The starting design was an antibody Fv modelled against a BRCT domain-containing protein from Clostridium, and it sat mainly on its heavy-chain loops. All structures and binding effects described here were inferred by computation, and none was observed experimentally. Residues are numbered sequentially along each chain, without an antibody numbering scheme.

Target sequence: MTEVMIDRVDSRNFNYDEGRKTLENEVVVFTGRGFTVRWELAQFARNCRAKVESTVTSRTTLLIVGEKPGGKLIKAKKMGCKIISCDDFYNILMGKDEENDIKEIELSLDILNI

Starting design: VH: QVQLQESGPGLVKPSETLSLTCTVSGGSISNPNYFWGWIRQPPGKGLEWIGSISSFRNTTYNPSLKSRVTISVDTSKNQFSLKMNSMTAADTAVYYCARIHVIDLDYDSDNHIVYFDYWGQGTLVTVSS VL: QSALTQPPSVSGAPGQRVAISCTGSSAYISDDTYIHWYQQLPRTAPKLLIYGATNRPSGVPDRFSGSQSGTSASLVITGLQPEDEADYFCQSVDKETHVHVFGTGTKVTVL

Predicted starting complex, target first:
Amino acid sequence: MTEVMIDRVDSRNFNYDEGRKTLENEVVVFTGRGFTVRWELAQFARNCRAKVESTVTSRTTLLIVGEKPGGKLIKAKKMGCKIISCDDFYNILMGKDEENDIKEIELSLDILNI
Amino acid sequence: QVQLQESGPGLVKPSETLSLTCTVSGGSISNPNYFWGWIRQPPGKGLEWIGSISSFRNTTYNPSLKSRVTISVDTSKNQFSLKMNSMTAADTAVYYCARIHVIDLDYDSDNHIVYFDYWGQGTLVTVSS
Amino acid sequence: QSALTQPPSVSGAPGQRVAISCTGSSAYISDDTYIHWYQQLPRTAPKLLIYGATNRPSGVPDRFSGSQSGTSASLVITGLQPEDEADYFCQSVDKETHVHVFGTGTKVTVL
């Protein structure tokens, strides 16, 4: 396993007010490997006033999919909930950032998750 | 090799604020695989976790201490810090900083393990009353 | 707090086997919640001994082993040595709240 340095990823540029426009009141489940550990991904969603659960149920409204997802993806497709990539989730956290310096801290999330 | 070193005053007056800093060397405080924690041990007693902070500045605190504890990170100095308000004699303890390794074991079932893999030497803080 | 309970002390002669139990509620010890162990030599900081119930970090002798089943975990020291005289703490984290708890601690005495 190759260790990847990701010290250029910095939540100081996350815009939770913009993230809430998409994520507030969503019931979120994560599957697969994201850009950081599961605890943090969950906390970023909660900072956007989403609810985070560990299993896909009829309450689930959004599945966030990282690398090598498991059976949660199959269940989410059957239930018809919204599905986005962990890269999409990262971009939601960064906001629509034409007005901010987002490109100076832009990262390749695929590299971070090898 | 990662090393952690606590610094700050050894003596604090009752009702005042404790301020401690942990300097990290041999590794980056910005690595997202690690969280950073404070633990204390009253003389002759057991270990009590105070709180933790990540490189993304997410914090988690011991519920019994949460109202008076703040943990922060200074990435430019590769340091993290503890402030604890309203100190009393019961807060006299050796204070440790430590690195926390967070490993996701199974990305479909949310299983993970979390443990303290490197510790500082500890610093005794006495609250004089 | 109600988290993790250990016997206050155990003892053994050099070369013998001692075992230290760690018990708690299912919030802290279960099939998906793992116990970690720390050794604290006199007047020193704790040092990681076992993580993930059974794993030894590099540099920890193989006479130390861990196991976990149900709401109980155990640290076993075989071939007890004088330098093993120390305090031993188990530790876990609540999977829902992320609150860390340490066990009550066990003093190991080498006779």

The binder straddled the target helix bearing R38, W39 and E40. Heavy-chain CDR-H2 lay against target E40, Q43 and F44, while CDR-H3 ran past V37 and R38 towards T31 and K72. Side chains from CDR-H1, CDR-H3 and light-chain CDR-L3 surrounded target W39. Each candidate was compared with the parent sequence, meaning the best design up to that point.

Binding was first examined for heavy-chain S30P with D104E, and the prediction was parity with the parent sequence, which was retained. The pose shifted, and the CDR-H1 proline met target V9, where serine had no steady contact. In CDR-H3, glutamate kept aspartate's hydrogen bond to the target R38 backbone but gave up its packing against V37 and R38. A longer acid thus seemed tolerable, at least alongside the proline.

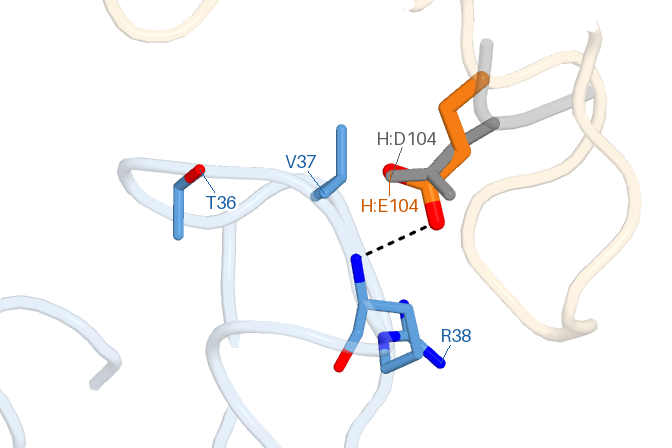
Heavy-chain D104E beside target T36, V37 and R38, with the old side chain in gray, the new one in orange and target residues in blue. Throughout, dashed lines are the polar contacts of just the one model drawn; the discussion ignores those that don't recur across predictions.

Heavy-chain N58L was predicted to be neutral for binding and was not adopted. This CDR-H2 asparagine had hydrogen-bonded to target E40 and rested against Q43 and F44. Leucine, similar in size but nonpolar, lay against all of them, so its packing may have offset the lost bond.

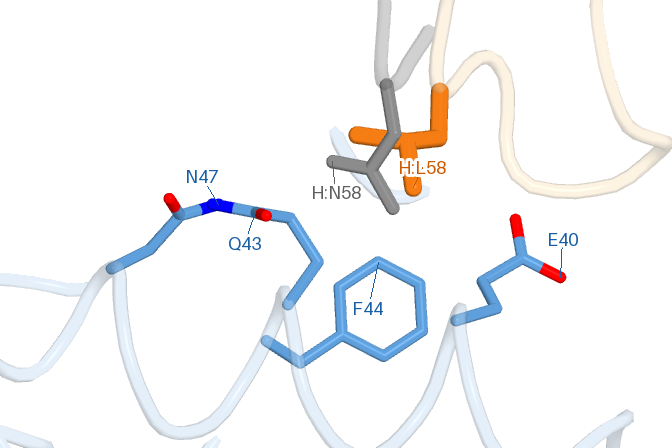
Heavy-chain N58L with target E40, Q43, F44 and N47.

With heavy-chain N58A, the binder was expected to engage the target less readily. Alanine reached only target F44, and nearby heavy-chain F56 lost its packing against S11 and F44. A methyl group apparently offered too little surface to replace the hydrogen bond to E40.

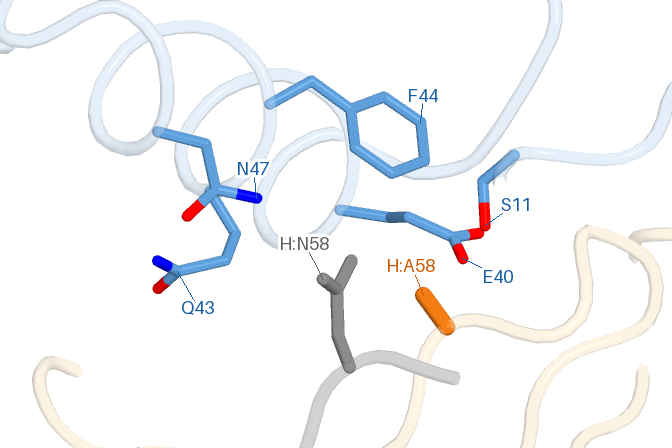
Heavy-chain N58A with target E40, Q43 and F44.

The computed verdict on heavy-chain N58F was greatly reduced binding. The variant could not be placed reliably on the target, so its contacts were unknown. Read with leucine and alanine, this suggested that the space against the helix suited a medium side chain and could not take a rigid ring.

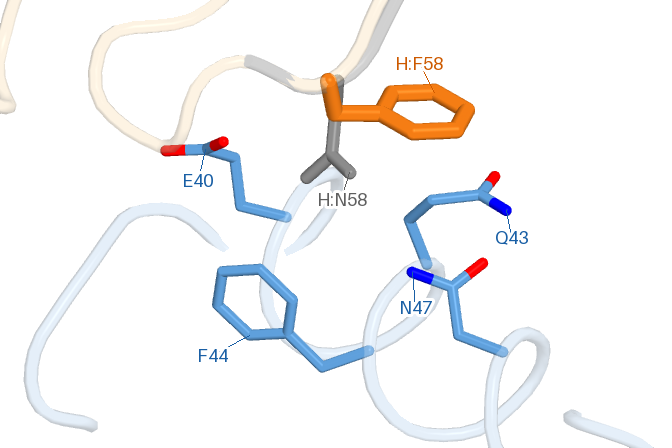
Heavy-chain N58F laid onto the earlier design's pose, with target E40, Q43, F44 and N47.

For heavy-chain S55L, the predicted result was a gain, and this candidate became the parent sequence. The CDR-H2 serine had no lasting contact, and leucine only grazed target V9. Neighbouring heavy-chain F56 gained contact with target F35, while light-chain V93 left target W39. The benefit may have been indirect, but the contacts did not explain it well.

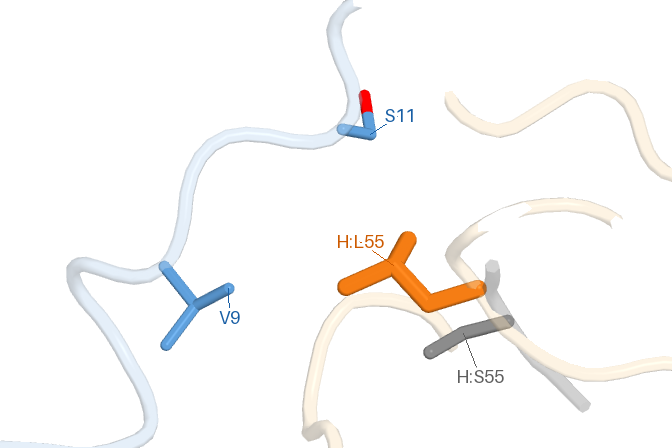
Heavy-chain S55L near target V9 and S11.

Heavy-chain N33W with H112I was neutral for modelled binding, and the parent sequence stood. In CDR-H1, asparagine had only brushed target V37, whereas tryptophan spread across I6, R33, F35, T36 and V37. In CDR-H3, isoleucine lay against target W39, as histidine had. However, the pose moved and heavy-chain F56 lost target F14 and F35, so the new surface may have come at the expense of existing packing.

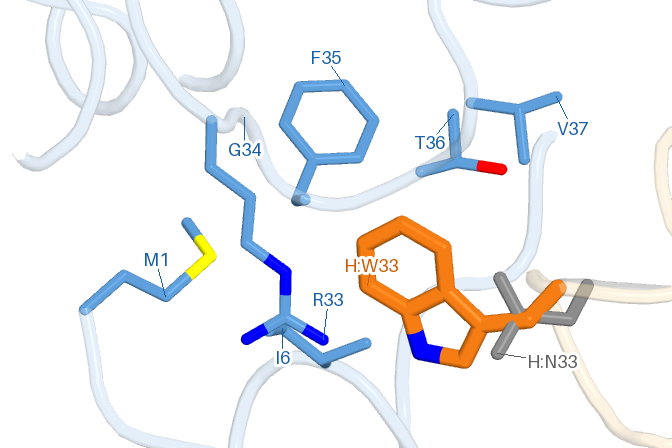
Heavy-chain N33W with target I6, R33, F35, T36 and V37.

Carrying heavy-chain D104S, the binder was predicted to bind far less readily. Aspartate had lain against target V37 and hydrogen-bonded to the R38 backbone. Serine lost that bond and scarcely reached V37, from which heavy-chain F35 also withdrew. Backbone NH groups at the start of a helix are good partners for a carboxylate, which could explain why glutamate had been tolerated and serine was not.

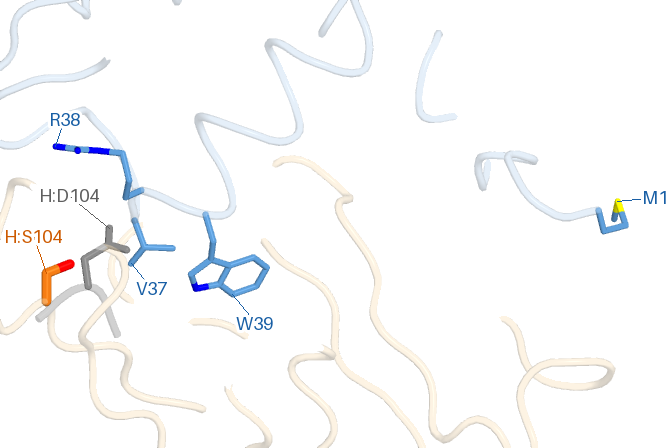
Heavy-chain D104S with target V37, R38 and W39.

The verdict on heavy-chain Y34R was reduced binding in the prediction. Neither tyrosine nor arginine made steady contact with the target from this CDR-H1 position, so the contacts gave no explanation. The tyrosine may have helped to shape the binder's own loops.

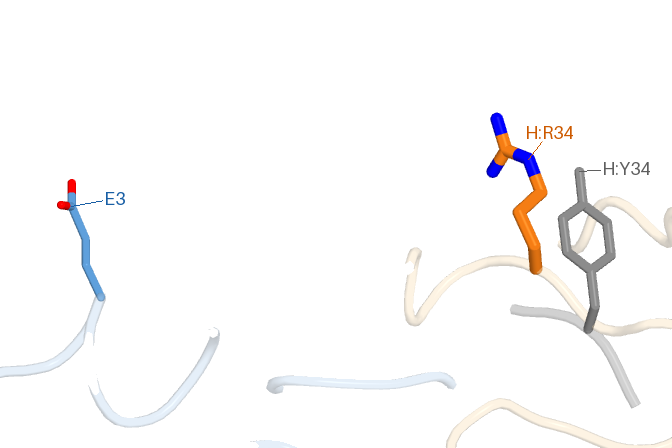
Heavy-chain Y34R with target E3.

When heavy-chain D110E was examined, the computed result was a loss relative to the parent sequence. Glutamate preserved this CDR-H3 position's salt bridge to target R38 but lost aspartate's contact with target S54. Heavy-chain V102 and V114 also came away from target W39. Since the charge was unchanged, the extra methylene probably disturbed the fit of the loop.

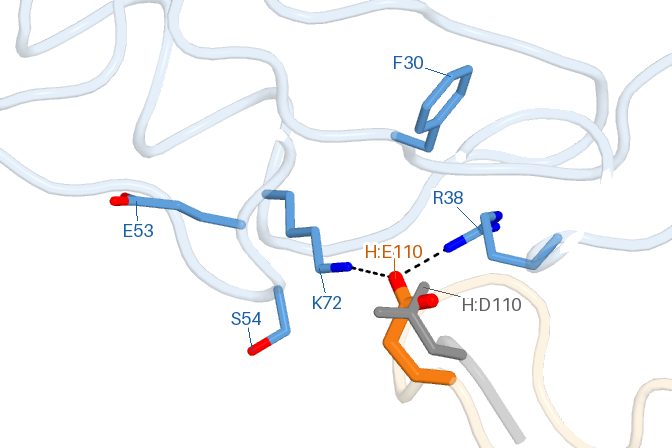
Heavy-chain D110E with target R38, S54 and K72.

Heavy-chain F56R with D108Y was strongly unfavorable for predicted binding, and no dependable arrangement of the complex emerged. The phenylalanine had nestled among target V9, F14, F35, T36, E40 and F44, a largely nonpolar patch that would be expected to suit arginine poorly. The CDR-H3 aspartate had hydrogen-bonded to target T31 and the G71 backbone, where tyrosine would be much bulkier. Either edit, or both, could have been responsible.

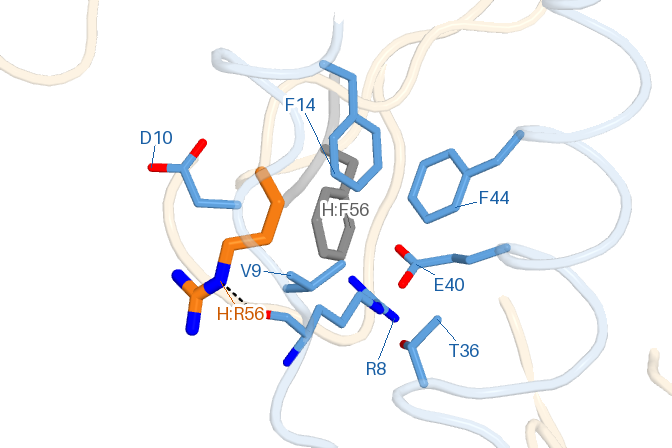
Heavy-chain F56R with target V9, F14, T36, E40 and F44.

Given heavy-chain F35Y and D104S together, the binder was expected to bind much less readily, and its position on the target was uncertain. The CDR-H1 phenylalanine had covered target V37, W39 and E40. Because D104S alone had already caused a large predicted loss, the effect of tyrosine's added hydroxyl could not be judged.

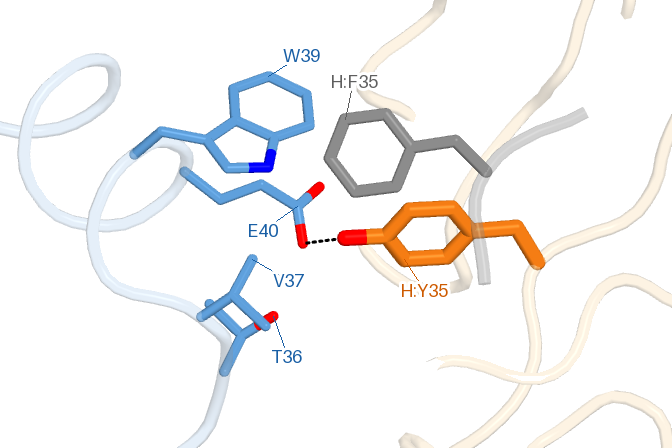
Heavy-chain F35Y with target T36, V37, W39 and E40.

For heavy-chain D104G, the modelled verdict was sharply reduced binding, again without a credible placement. Glycine has no side chain to rest on target V37 or bond to the R38 backbone, and it may also have loosened CDR-H3. As with serine, the result pointed to a need for the carboxylate.

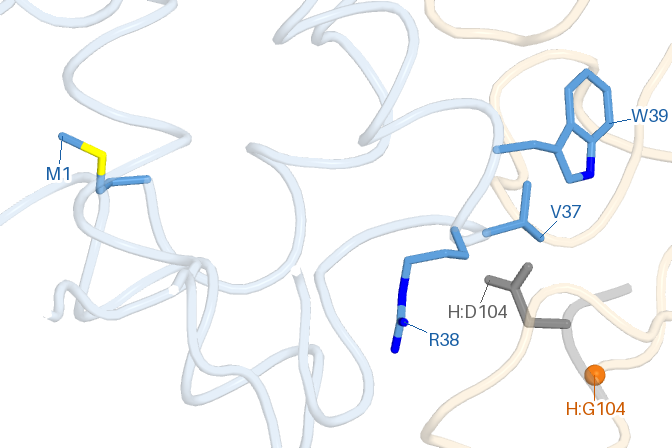
Heavy-chain D104G with target V37, R38 and W39.

Examination of heavy-chain D108S gave a predicted loss against the parent sequence. Aspartate had hydrogen-bonded to target T31 and the G71 backbone, and its own backbone had bonded to K72. Serine made only glancing contact with T31, G32, G70 and K72. It was probably too short to sustain that network, and it lacked a charge to complement the lysine.

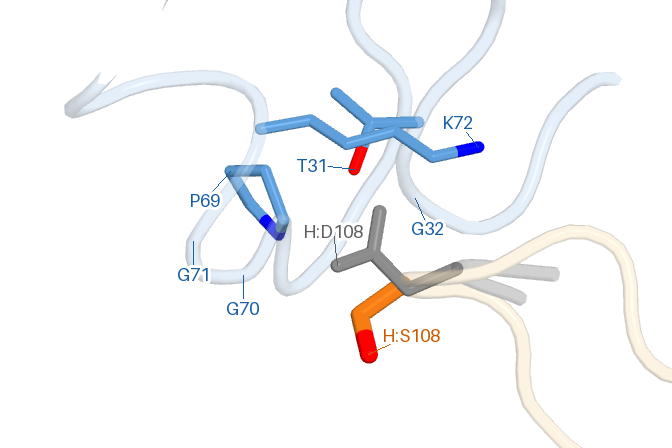
Heavy-chain D108S with target T31, G32, G70, G71 and K72.

Heavy-chain S54K was computed to be highly unfavorable for binding. Lysine turned the CDR-H2 serine's hydrogen bond with target E40 into a salt bridge, but the pose shifted. Heavy-chain F35 lost target V37, and heavy-chain F56 lost target V9 and F14. Accommodating the long side chain seemingly cost more in packing than the charge pair returned.

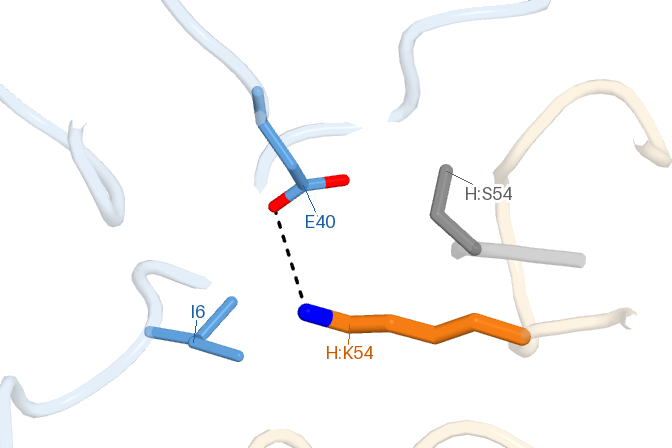
Heavy-chain S54K with target I6 and E40.

With heavy-chain N58L and light-chain H98M, the binder was predicted to bind more readily, and both edits entered the parent sequence. Leucine exchanged the hydrogen bond to target E40 for packing against W39, E40 and Q43. In CDR-L3, methionine took over histidine's contact with target W39, and the backbone of light-chain E96 gained a hydrogen bond to that tryptophan, although heavy-chain V102 and V114 lost touch with it. A better fit around W39 was a plausible cause. N58L had been neutral in an earlier background and H98M was never tried alone, so neither could be credited separately.

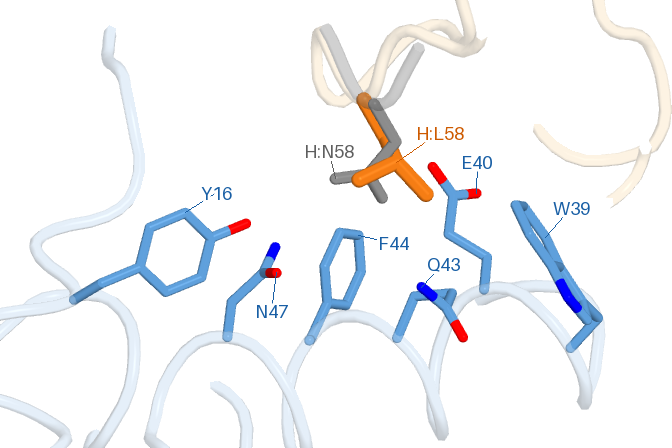
Heavy-chain N58L with target W39, E40, Q43 and F44.

The predicted verdict on heavy-chain S30N with L55Q was improved binding, and both were carried forward. Position 30 had no steady target contact before or after, and glutamine gave up leucine's faint contacts with target I6 and D10. The contacts therefore left the gain unexplained, although polar side chains might suit these peripheral positions.

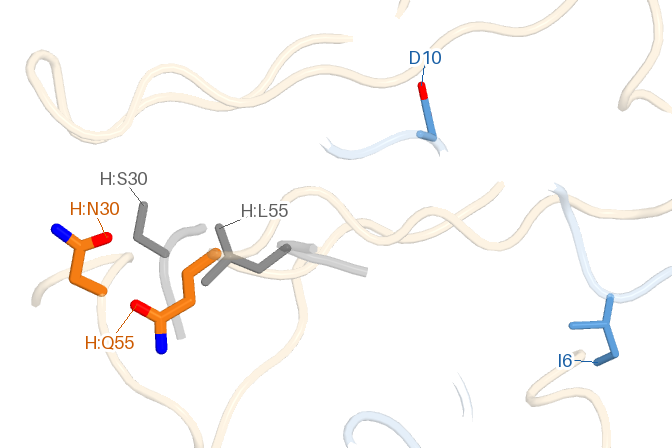
Heavy-chain S30N and L55Q with target I6 and D10.

That candidate was the best overall, with a confidently modelled interface and far better predicted binding than the starting design. It differed from the start by heavy-chain S30N, S55Q and N58L and by light-chain H98M.

Final design: VH: QVQLQESGPGLVKPSETLSLTCTVSGGSINNPNYFWGWIRQPPGKGLEWIGSISQFRLTTYNPSLKSRVTISVDTSKNQFSLKMNSMTAADTAVYYCARIHVIDLDYDSDNHIVYFDYWGQGTLVTVSS VL: QSALTQPPSVSGAPGQRVAISCTGSSAYISDDTYIHWYQQLPRTAPKLLIYGATNRPSGVPDRFSGSQSGTSASLVITGLQPEDEADYFCQSVDKETMVHVFGTGTKVTVL

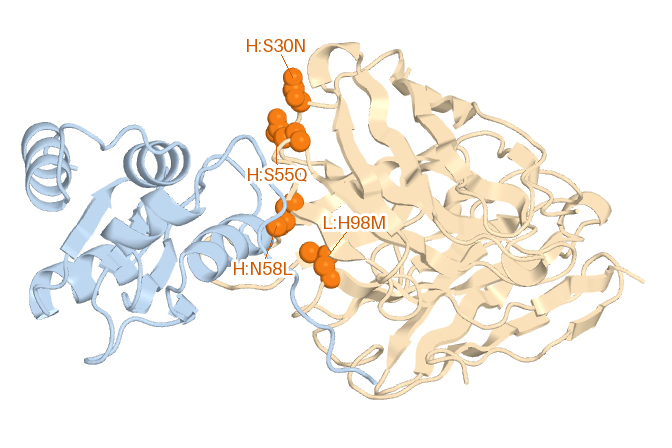
The whole final complex, with the target in pale blue, the binder in pale orange and the side chains that differ from the start as orange spheres.

Taken together, the predictions favored a binder that combined close packing with well-placed acids. An aspartate at heavy-chain 104 engaged the target R38 backbone, with glutamate apparently tolerated, and another at heavy-chain 108 engaged target T31 and the region around K72. Heavy-chain 54 suited a small hydrogen-bond donor facing target E40, and heavy-chain 58 suited a medium side chain, leucine in the final design. Heavy-chain F56 filled the patch formed by target F14, F35, T36 and F44, while heavy-chain F35, L58 and H112 and light-chain M98 enclosed target W39. The case for keeping the phenylalanines rested mainly on their contacts, since neither was edited alone.

On the heavy chain, the predictions argued against serine or glycine at 104, serine at 108, lysine at 54, and alanine or phenylalanine at 58. They also disfavored arginine at 34 and glutamate at 110, although neither position made steady target contact in the final model. Added surface or a new salt bridge brought no predicted gain in the candidates where the pose shifted and existing packing was lost.